Antibody mutations against a DUF2442 domain-containing protein from Clostridium perfringens

The binder here is an antibody Fv, a heavy chain (H:) paired with a light chain (L:), and it covers a mixed surface of the target: exposed strand residues, the loops beside them and the end of a helix. Structures and outcomes alike are computed, not measured, so every statement about binding below is a model's prediction. Residues are numbered sequentially along each chain shown.

Target sequence: MSHIFLGVAPLDGYLLKFYLNSGGFALLDMKPFLEQGDFIILKDLKLFKTVKLDELQGIEWDSVNLSLSRDTIIANMY

Starting design: VH: QVQLQQSGAELMKPGASVKISCKSTGYTFTGYSMEWIKQRPGHGLEWIGEIYPGSGDTNYNEKFKGKATFTADTSSNTAYMQLSSLTFEDSAVYYCARGPHKYSGSPLLYWGQGTSVTVSS VL: DIVMTQSPSSLSASLGGRVTITCKASQDISDRLGWYQHRPGKGPRLLIHYSNIRAPGIPSRFSGGGSGRDYSFNISNLEPEDIATYYCLQWKSPRTFGGGTKLEIK

Backbone model:
Amino acid sequence: MSHIFLGVAPLDGYLLKFYLNSGGFALLDMKPFLEQGDFIILKDLKLFKTVKLDELQGIEWDSVNLSLSRDTIIANMY
Amino acid sequence: QVQLQQSGAELMKPGASVKISCKSTGYTFTGYSMEWIKQRPGHGLEWIGEIYPGSGDTNYNEKFKGKATFTADTSSNTAYMQLSSLTFEDSAVYYCARGPHKYSGSPLLYWGQGTSVTVSS
Amino acid sequence: DIVMTQSPSSLSASLGGRVTITCKASQDISDRLGWYQHRPGKGPRLLIHYSNIRAPGIPSRFSGGGSGRDYSFNISNLEPEDIATYYCLQWKSPRTFGGGTKLEIK
């Protein structure tokens, strides 16, 4: 069964916690992404904390027009 | 609510050009790509290409280079596709669909209602 | 280009029944595969993405599966509104669609 994300929560240290349909969770370290291009703006914690799931099992920061696809999340989460 | 509203049906003669519009509401137009898809009876669906309205960058399926040209007007949140040198094979329904942010691959969730183009003598 | 071979090209089934549609990719697409319903006069509707995940608001009688190159799509408990053409779409590379499956319900 593929992971289905039920929610996402920002944690200290620019981590994202994904709640899984299996009842567990996965973590994504956003620090590598914050060194790249448009994602640098998310170093501002007020913006970082606005993260939410999108309709396609990815995440978005809608106020700043940023997103990561499910593909990217799965490839980098632990 | 994300909505893509396409322009109306077109009846065209061979050799002419036509310009189809796709007006976006309910999201930030420059934050996503706009993709174009052709549906010809008996031939299924074909991806024509995409434009990133924020940068103006375009990518075309090689089959449609020289046939299709994409533009976007960020002041009206409207994407356009022009089809040139129309032939009977250009008779189809054409869809716009909202594509991903620049750094993502994704499915297409939001589609326009389609624009029918009929090319006849 | 990644070629998507979809079968069958047409189906006829009874109300309340079950159908299965398949797509085979010419190379591994690593679950970057979606299933769409297309009714005339409307834009295609995303039903399943990433091989087996239902899109928002899609009922559980629609399901998908498979991996690598081989993917399947199922509709159970067929309803009259399921009369449509169904397509797979891959996005591992520039988008290509399967040839479509026209579903009729008798």

Three patches of the target matter at the start. Around N65, L66 and S67, H:H101 from CDR-H3 makes contact and hydrogen-bonds to the backbone of N65. Around E55, L56 and Q57, the binder places H:P107, H:L109 and H:Y110, with L:H49 and L:I53 from the light chain. Around R70 and D71 sit L:R32, L:Y50 and L:I53, while L:N52 hydrogen-bonds to S2 nearby. The patches combine greasy, polar and charged groups, so each position poses its own chemical question. Each trial below is compared with the current lead, which at first is the starting design.

Trial 1 is H:Y32H, in CDR-H1. One would expect this variant, compared with the current lead, to bind the target about as tightly. The tyrosine only grazes the target's E60 and D62, and the histidine makes no lasting contact. Little was resting on this side chain, which probably explains the small effect. Elsewhere, the backbone of H:G105 gains a hydrogen bond to S69, and L:W91 gains one to D71. The lead stays as it was.

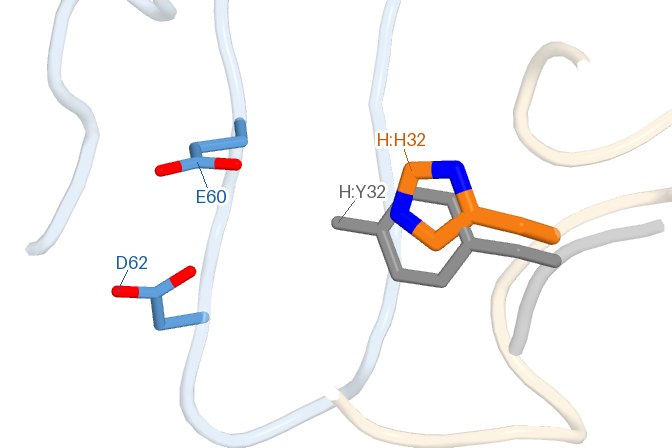
H:Y32H near target residues E60 and D62, with the old side chain in gray, the new one in orange and the target in blue. Dashes in these pictures mark polar contacts in a single prediction; the text goes by what most predictions agree on, which may be fewer bonds.

Trial 2 joins two CDR-H3 mutations, H:P107L + H:L109D. If the binder is given this pair, it will likely bind the target far worse. Before, H:P107 rests against L56, and H:L109 lies against E55 and L56. Afterwards neither new side chain can be placed with confidence. An acidic aspartate facing acidic E55 and greasy L56 is a plausible culprit, but the trial cannot separate the two changes. The pair is dropped.

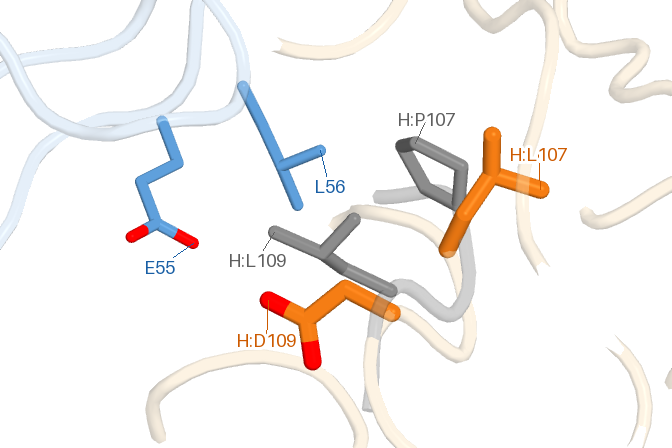
H:P107L and H:L109D beside target residues E55 and L56.

Trial 3 is L:R32N, in CDR-L1. It seems that this variant binds the target less strongly than the current lead, by prediction. The arginine lies against D71 and forms a salt bridge with it. The asparagine is shorter and uncharged, and the model cannot settle where it goes. Losing that contact with D71 probably accounts for the drop. The arginine stays.

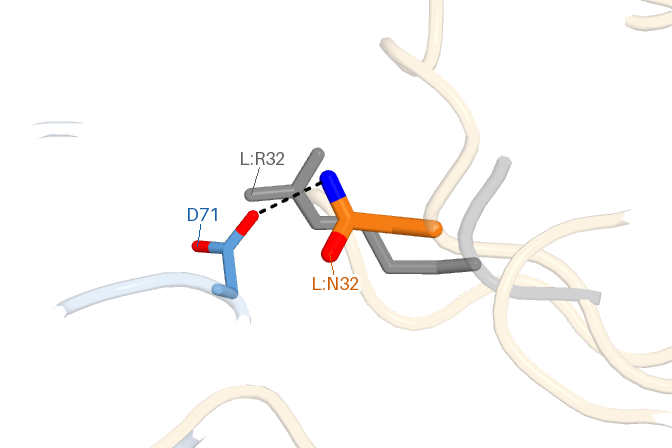
L:R32N beside target residue D71.

Trial 4 pairs H:H101R in CDR-H3 with L:N52H in CDR-L2. By the model's reckoning, this variant is a far stronger binder than the current lead. The arginine gives up the histidine's hydrogen bond to the N65 backbone but forms salt bridges with E60 and D62, while still lying against N65 and L66. L:H52 keeps the hydrogen bond to S2 and adds contact with it, and L:I53 now also touches I4. A positive charge facing two acids is a likely contributor, though the mutations were not tested apart. Both carry forward in the new lead.

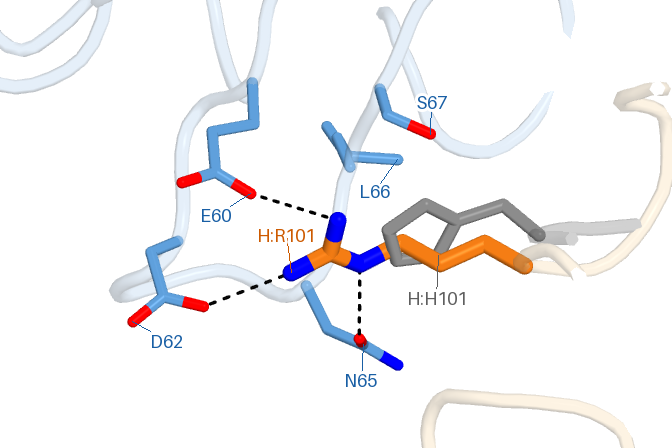
H:H101R beside target residues E60, D62, N65, L66 and S67.

Trial 5 is H:P107R + L:Y50D. For binding to the target, the pair is predicted to be detrimental. H:R107 keeps contact with L56 and even gains a salt bridge with D71. L:Y50, in CDR-L2, had lain against R70 and D71; L:D50 still touches R70 but brings a negative charge close to the negative D71. That repulsion may outweigh the new salt bridge, although the pairing leaves this open. The lead is unchanged.

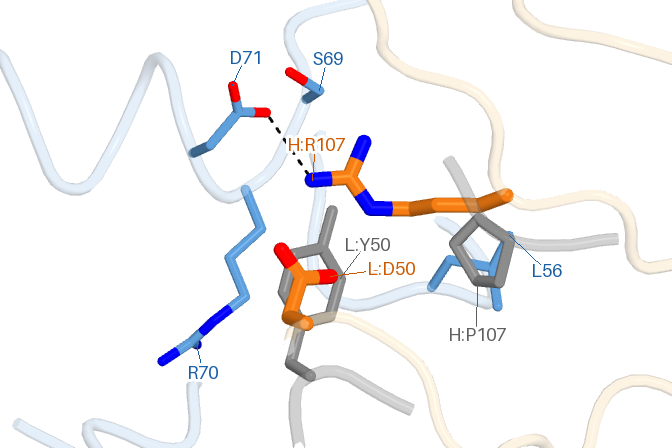
H:P107R and L:Y50D near target residues L56, S69, R70 and D71.

Trial 6 is H:G105L, in CDR-H3. Mutant H:G105L; the target binding is, by prediction, enhanced. Yet the glycine makes only marginal contact with S69, and so does the leucine. The contacts do not explain the gain. The leucine joins the lead.

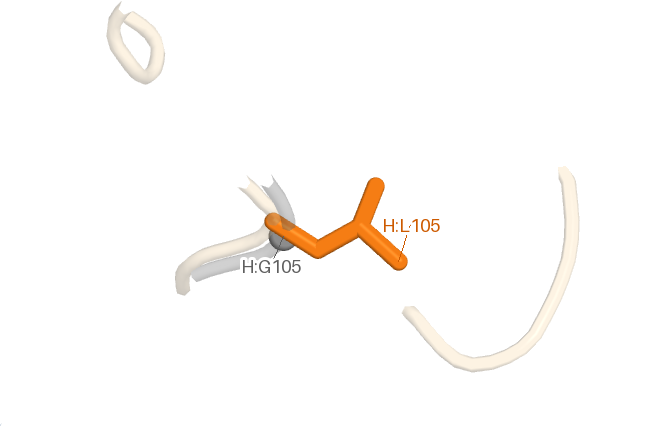
H:G105L in CDR-H3, with no target residue close enough to be drawn.

Trial 7 is L:I53R, in CDR-L2. One would expect this variant, compared with the current lead, to bind the target far more weakly. The isoleucine nestles against I4, Q57 and R70. The arginine has no reliable position in the model, so those contacts can no longer be counted on. Placing a positive charge near the positive R70 is a likely part of the problem. The isoleucine remains.

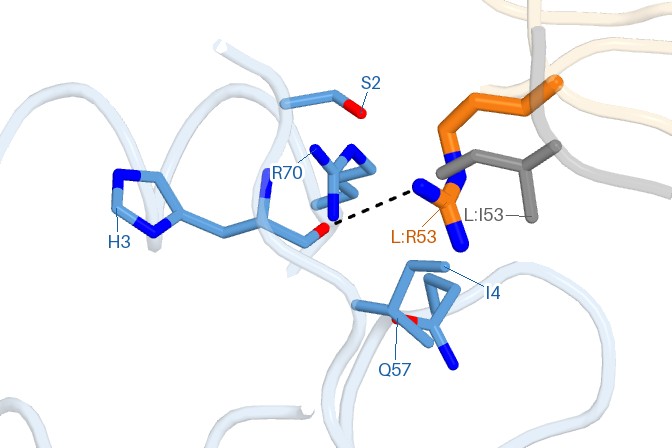
L:I53R near target residues S2, H3, I4, Q57 and R70.

Trial 8 is L:W91H, in CDR-L3. If the binder is given this mutation, it will likely bind the target far worse. The tryptophan has only a slight contact with D71, and the histidine has no steady one. Meanwhile H:R101 gains contact with S67, and L:P56 with E55. So large a predicted loss is not explained by these contacts. The tryptophan stays.

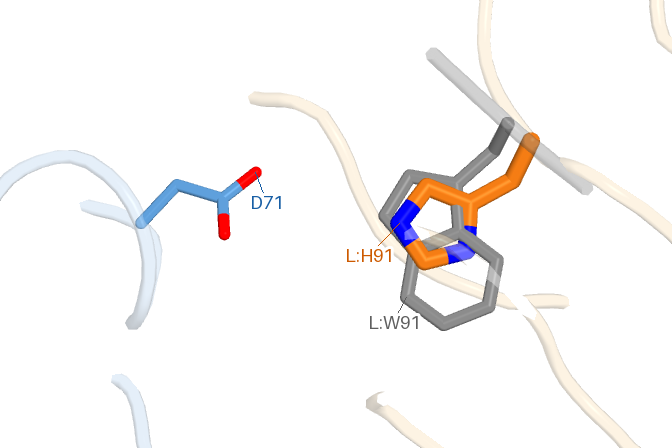
L:W91H near target residue D71.

Trial 9 is L:Y50F, which removes only the tyrosine's hydroxyl. It seems that this variant binds the target far less strongly than the current lead, as modelled. In the lead, L:Y50 both lies against R70 and D71 and hydrogen-bonds to D71. The phenylalanine keeps the first and loses the second, and a new hydrogen bond from H:R101 to N65 does not make up for it. The lost polar group is the natural suspect. The tyrosine is kept.

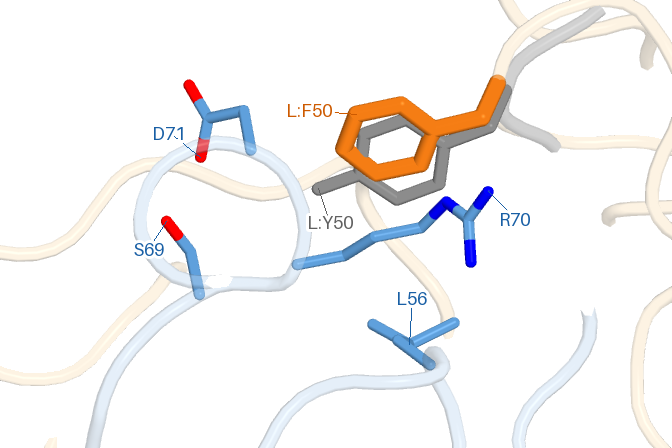
L:Y50F beside target residues L56, S69, R70 and D71.

Trial 10 is H:S106L + L:Y50W. By the model's reckoning, this variant is a far weaker binder than the current lead. H:L106 turns the serine's faint touch on L56 into real contact, and H:R101 and H:S104 gain hydrogen bonds to N65 and S67. But L:W50, while still against R70 and D71, lacks the hydrogen bond to D71, and H:Y110 loses its contact with E55. The missing bond to D71 fits the loss, as it does for phenylalanine, though H:S106L may share the blame. Neither mutation is kept.

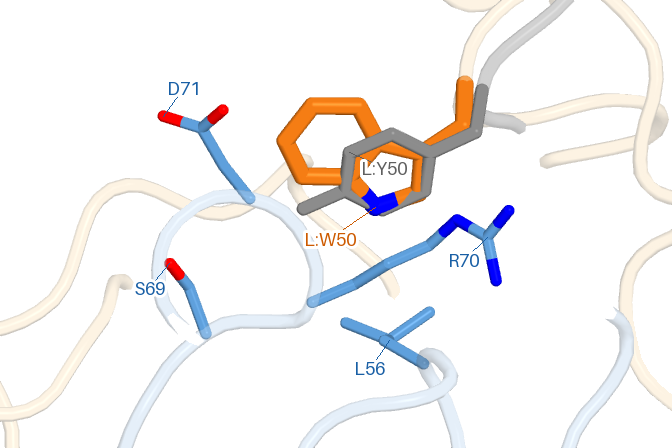
L:Y50W beside target residues L56, S69, R70 and D71.

Trial 11 changes CDR-H3 twice, with H:L105N + H:P107A. For binding to the target, the pair is predicted to be beneficial. H:N105 makes only faint contact with S69 and D71, and H:A107 touches L56 less than the proline did. H:R101 picks up contact with S67. These modest shifts do not clearly explain the gain, and it cannot be assigned to either mutation. Both enter the new lead.

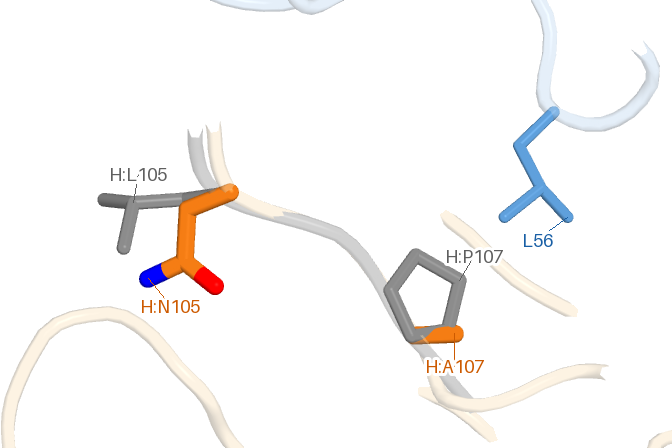
H:L105N and H:P107A near target residue L56.

Trial 12 is L:Y50Q. Mutant L:Y50Q; the target binding is, by prediction, diminished. The glutamine still touches R70 but loses both the contact and the hydrogen bond with D71. Around it, L:H49 and L:I53 let go of Q57, though L:I53 gains I4. Glutamine is polar but lacks the aromatic ring, so polarity alone seems not to be enough here. The tyrosine stays.

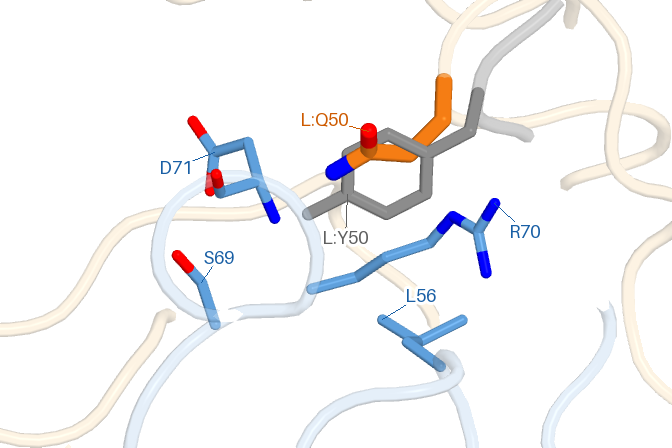
L:Y50Q beside target residues L56, S69, R70 and D71.

Trial 13 is H:K102Y + L:I53W. One would expect this variant, compared with the current lead, to bind the target far more weakly. H:K102, in CDR-H3, only brushes D38, whereas L:I53 sits firmly against Q57 and R70. Neither replacement settles into a trustworthy position. Tryptophan may simply be too bulky for the isoleucine's place, but the trial does not isolate it. The lead stands.

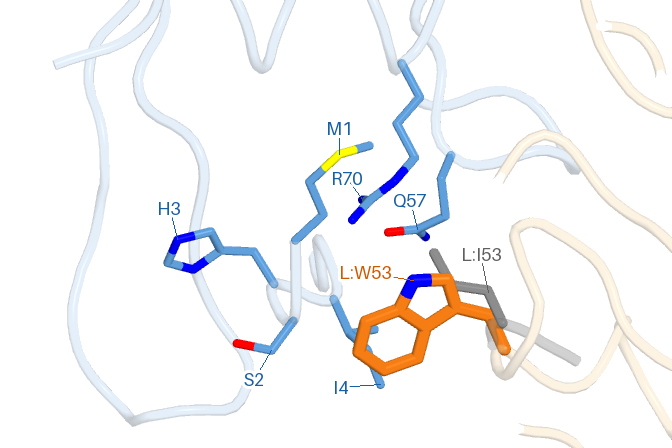
L:I53W near target residues M1, S2, H3, I4, Q57 and R70.

Trial 14 is H:G31W + H:Y110F. If the binder is given this pair, it will likely bind the target far worse. H:W31, in CDR-H1, gains broad contact with S63, V64 and N65. However, H:R101 loses its salt bridge with D62 and its contact with N65 and L66, while H:F110 loses the hydrogen bond to E55 and most of its contact there. New hydrogen bonds to V64, S67 and D38 do not compensate. The bulky tryptophan may displace H:R101, but the two mutations cannot be judged separately. Both are discarded.

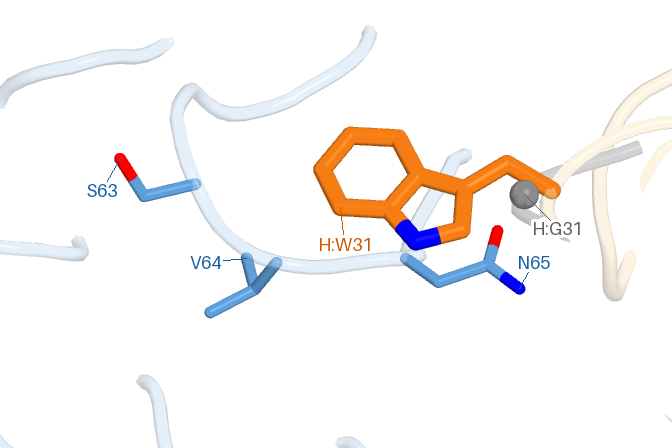
H:G31W beside target residues S63, V64 and N65.

Trial 15 is H:L109I + L:R32L. It seems that this variant binds the target about as strongly as the current lead, by prediction. H:I109 keeps the leucine's contacts with E55 and L56, as befits a greasy side chain of the same size. L:L32 loses the salt bridge with D71 but still lies against it, which may soften the loss. The lead is left unchanged.

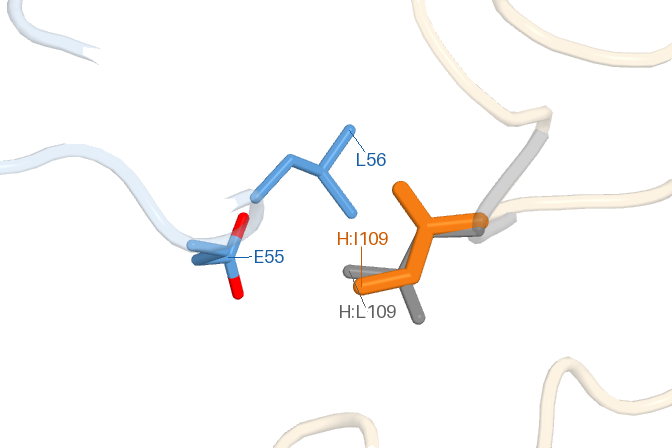
H:L109I beside target residues E55 and L56.

The overall best is therefore the lead from trial 11, which carries H:H101R, H:G105N, H:P107A and L:N52H relative to the start, and is predicted to bind far better than the starting design.

Final design: VH: QVQLQQSGAELMKPGASVKISCKSTGYTFTGYSMEWIKQRPGHGLEWIGEIYPGSGDTNYNEKFKGKATFTADTSSNTAYMQLSSLTFEDSAVYYCARGPRKYSNSALLYWGQGTSVTVSS VL: DIVMTQSPSSLSASLGGRVTITCKASQDISDRLGWYQHRPGKGPRLLIHYSHIRAPGIPSRFSGGGSGRDYSFNISNLEPEDIATYYCLQWKSPRTFGGGTKLEIK

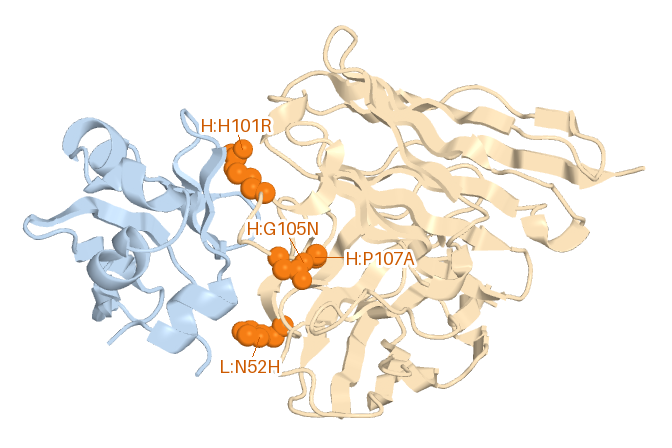
The whole final complex, with the target in pale blue, the binder in pale orange and the side chains that differ from the start as orange spheres.

What does this target want from a binder? The predictions favor an arginine at H:101, facing the acids E60 and D62, though it arrived together with L:N52H, whose histidine contacts S2. They favor tyrosine at L:50 most clearly: aspartate, phenylalanine, tryptophan and glutamine all fared worse, and the phenylalanine and glutamine trials changed nothing else. An aromatic ring with a polar group suits R70 and D71. L:53 wants a medium-sized greasy side chain; arginine failed there alone, and tryptophan failed in a pair. At H:109, leucine or isoleucine suits E55 and L56, while aspartate looks risky. At L:32, arginine is the safe choice beside D71; asparagine is worse, and leucine seems tolerable, at least alongside H:L109I. L:W91 is best left alone, although its contacts do not show why. H:Y110 probably deserves its hydroxyl near E55, but its only trial was shared. H:105 and H:107 accept change, for reasons the contacts leave open. Above all, avoid placing negative charge near E55 or D71, positive charge near R70, or new bulk where it could disturb H:R101.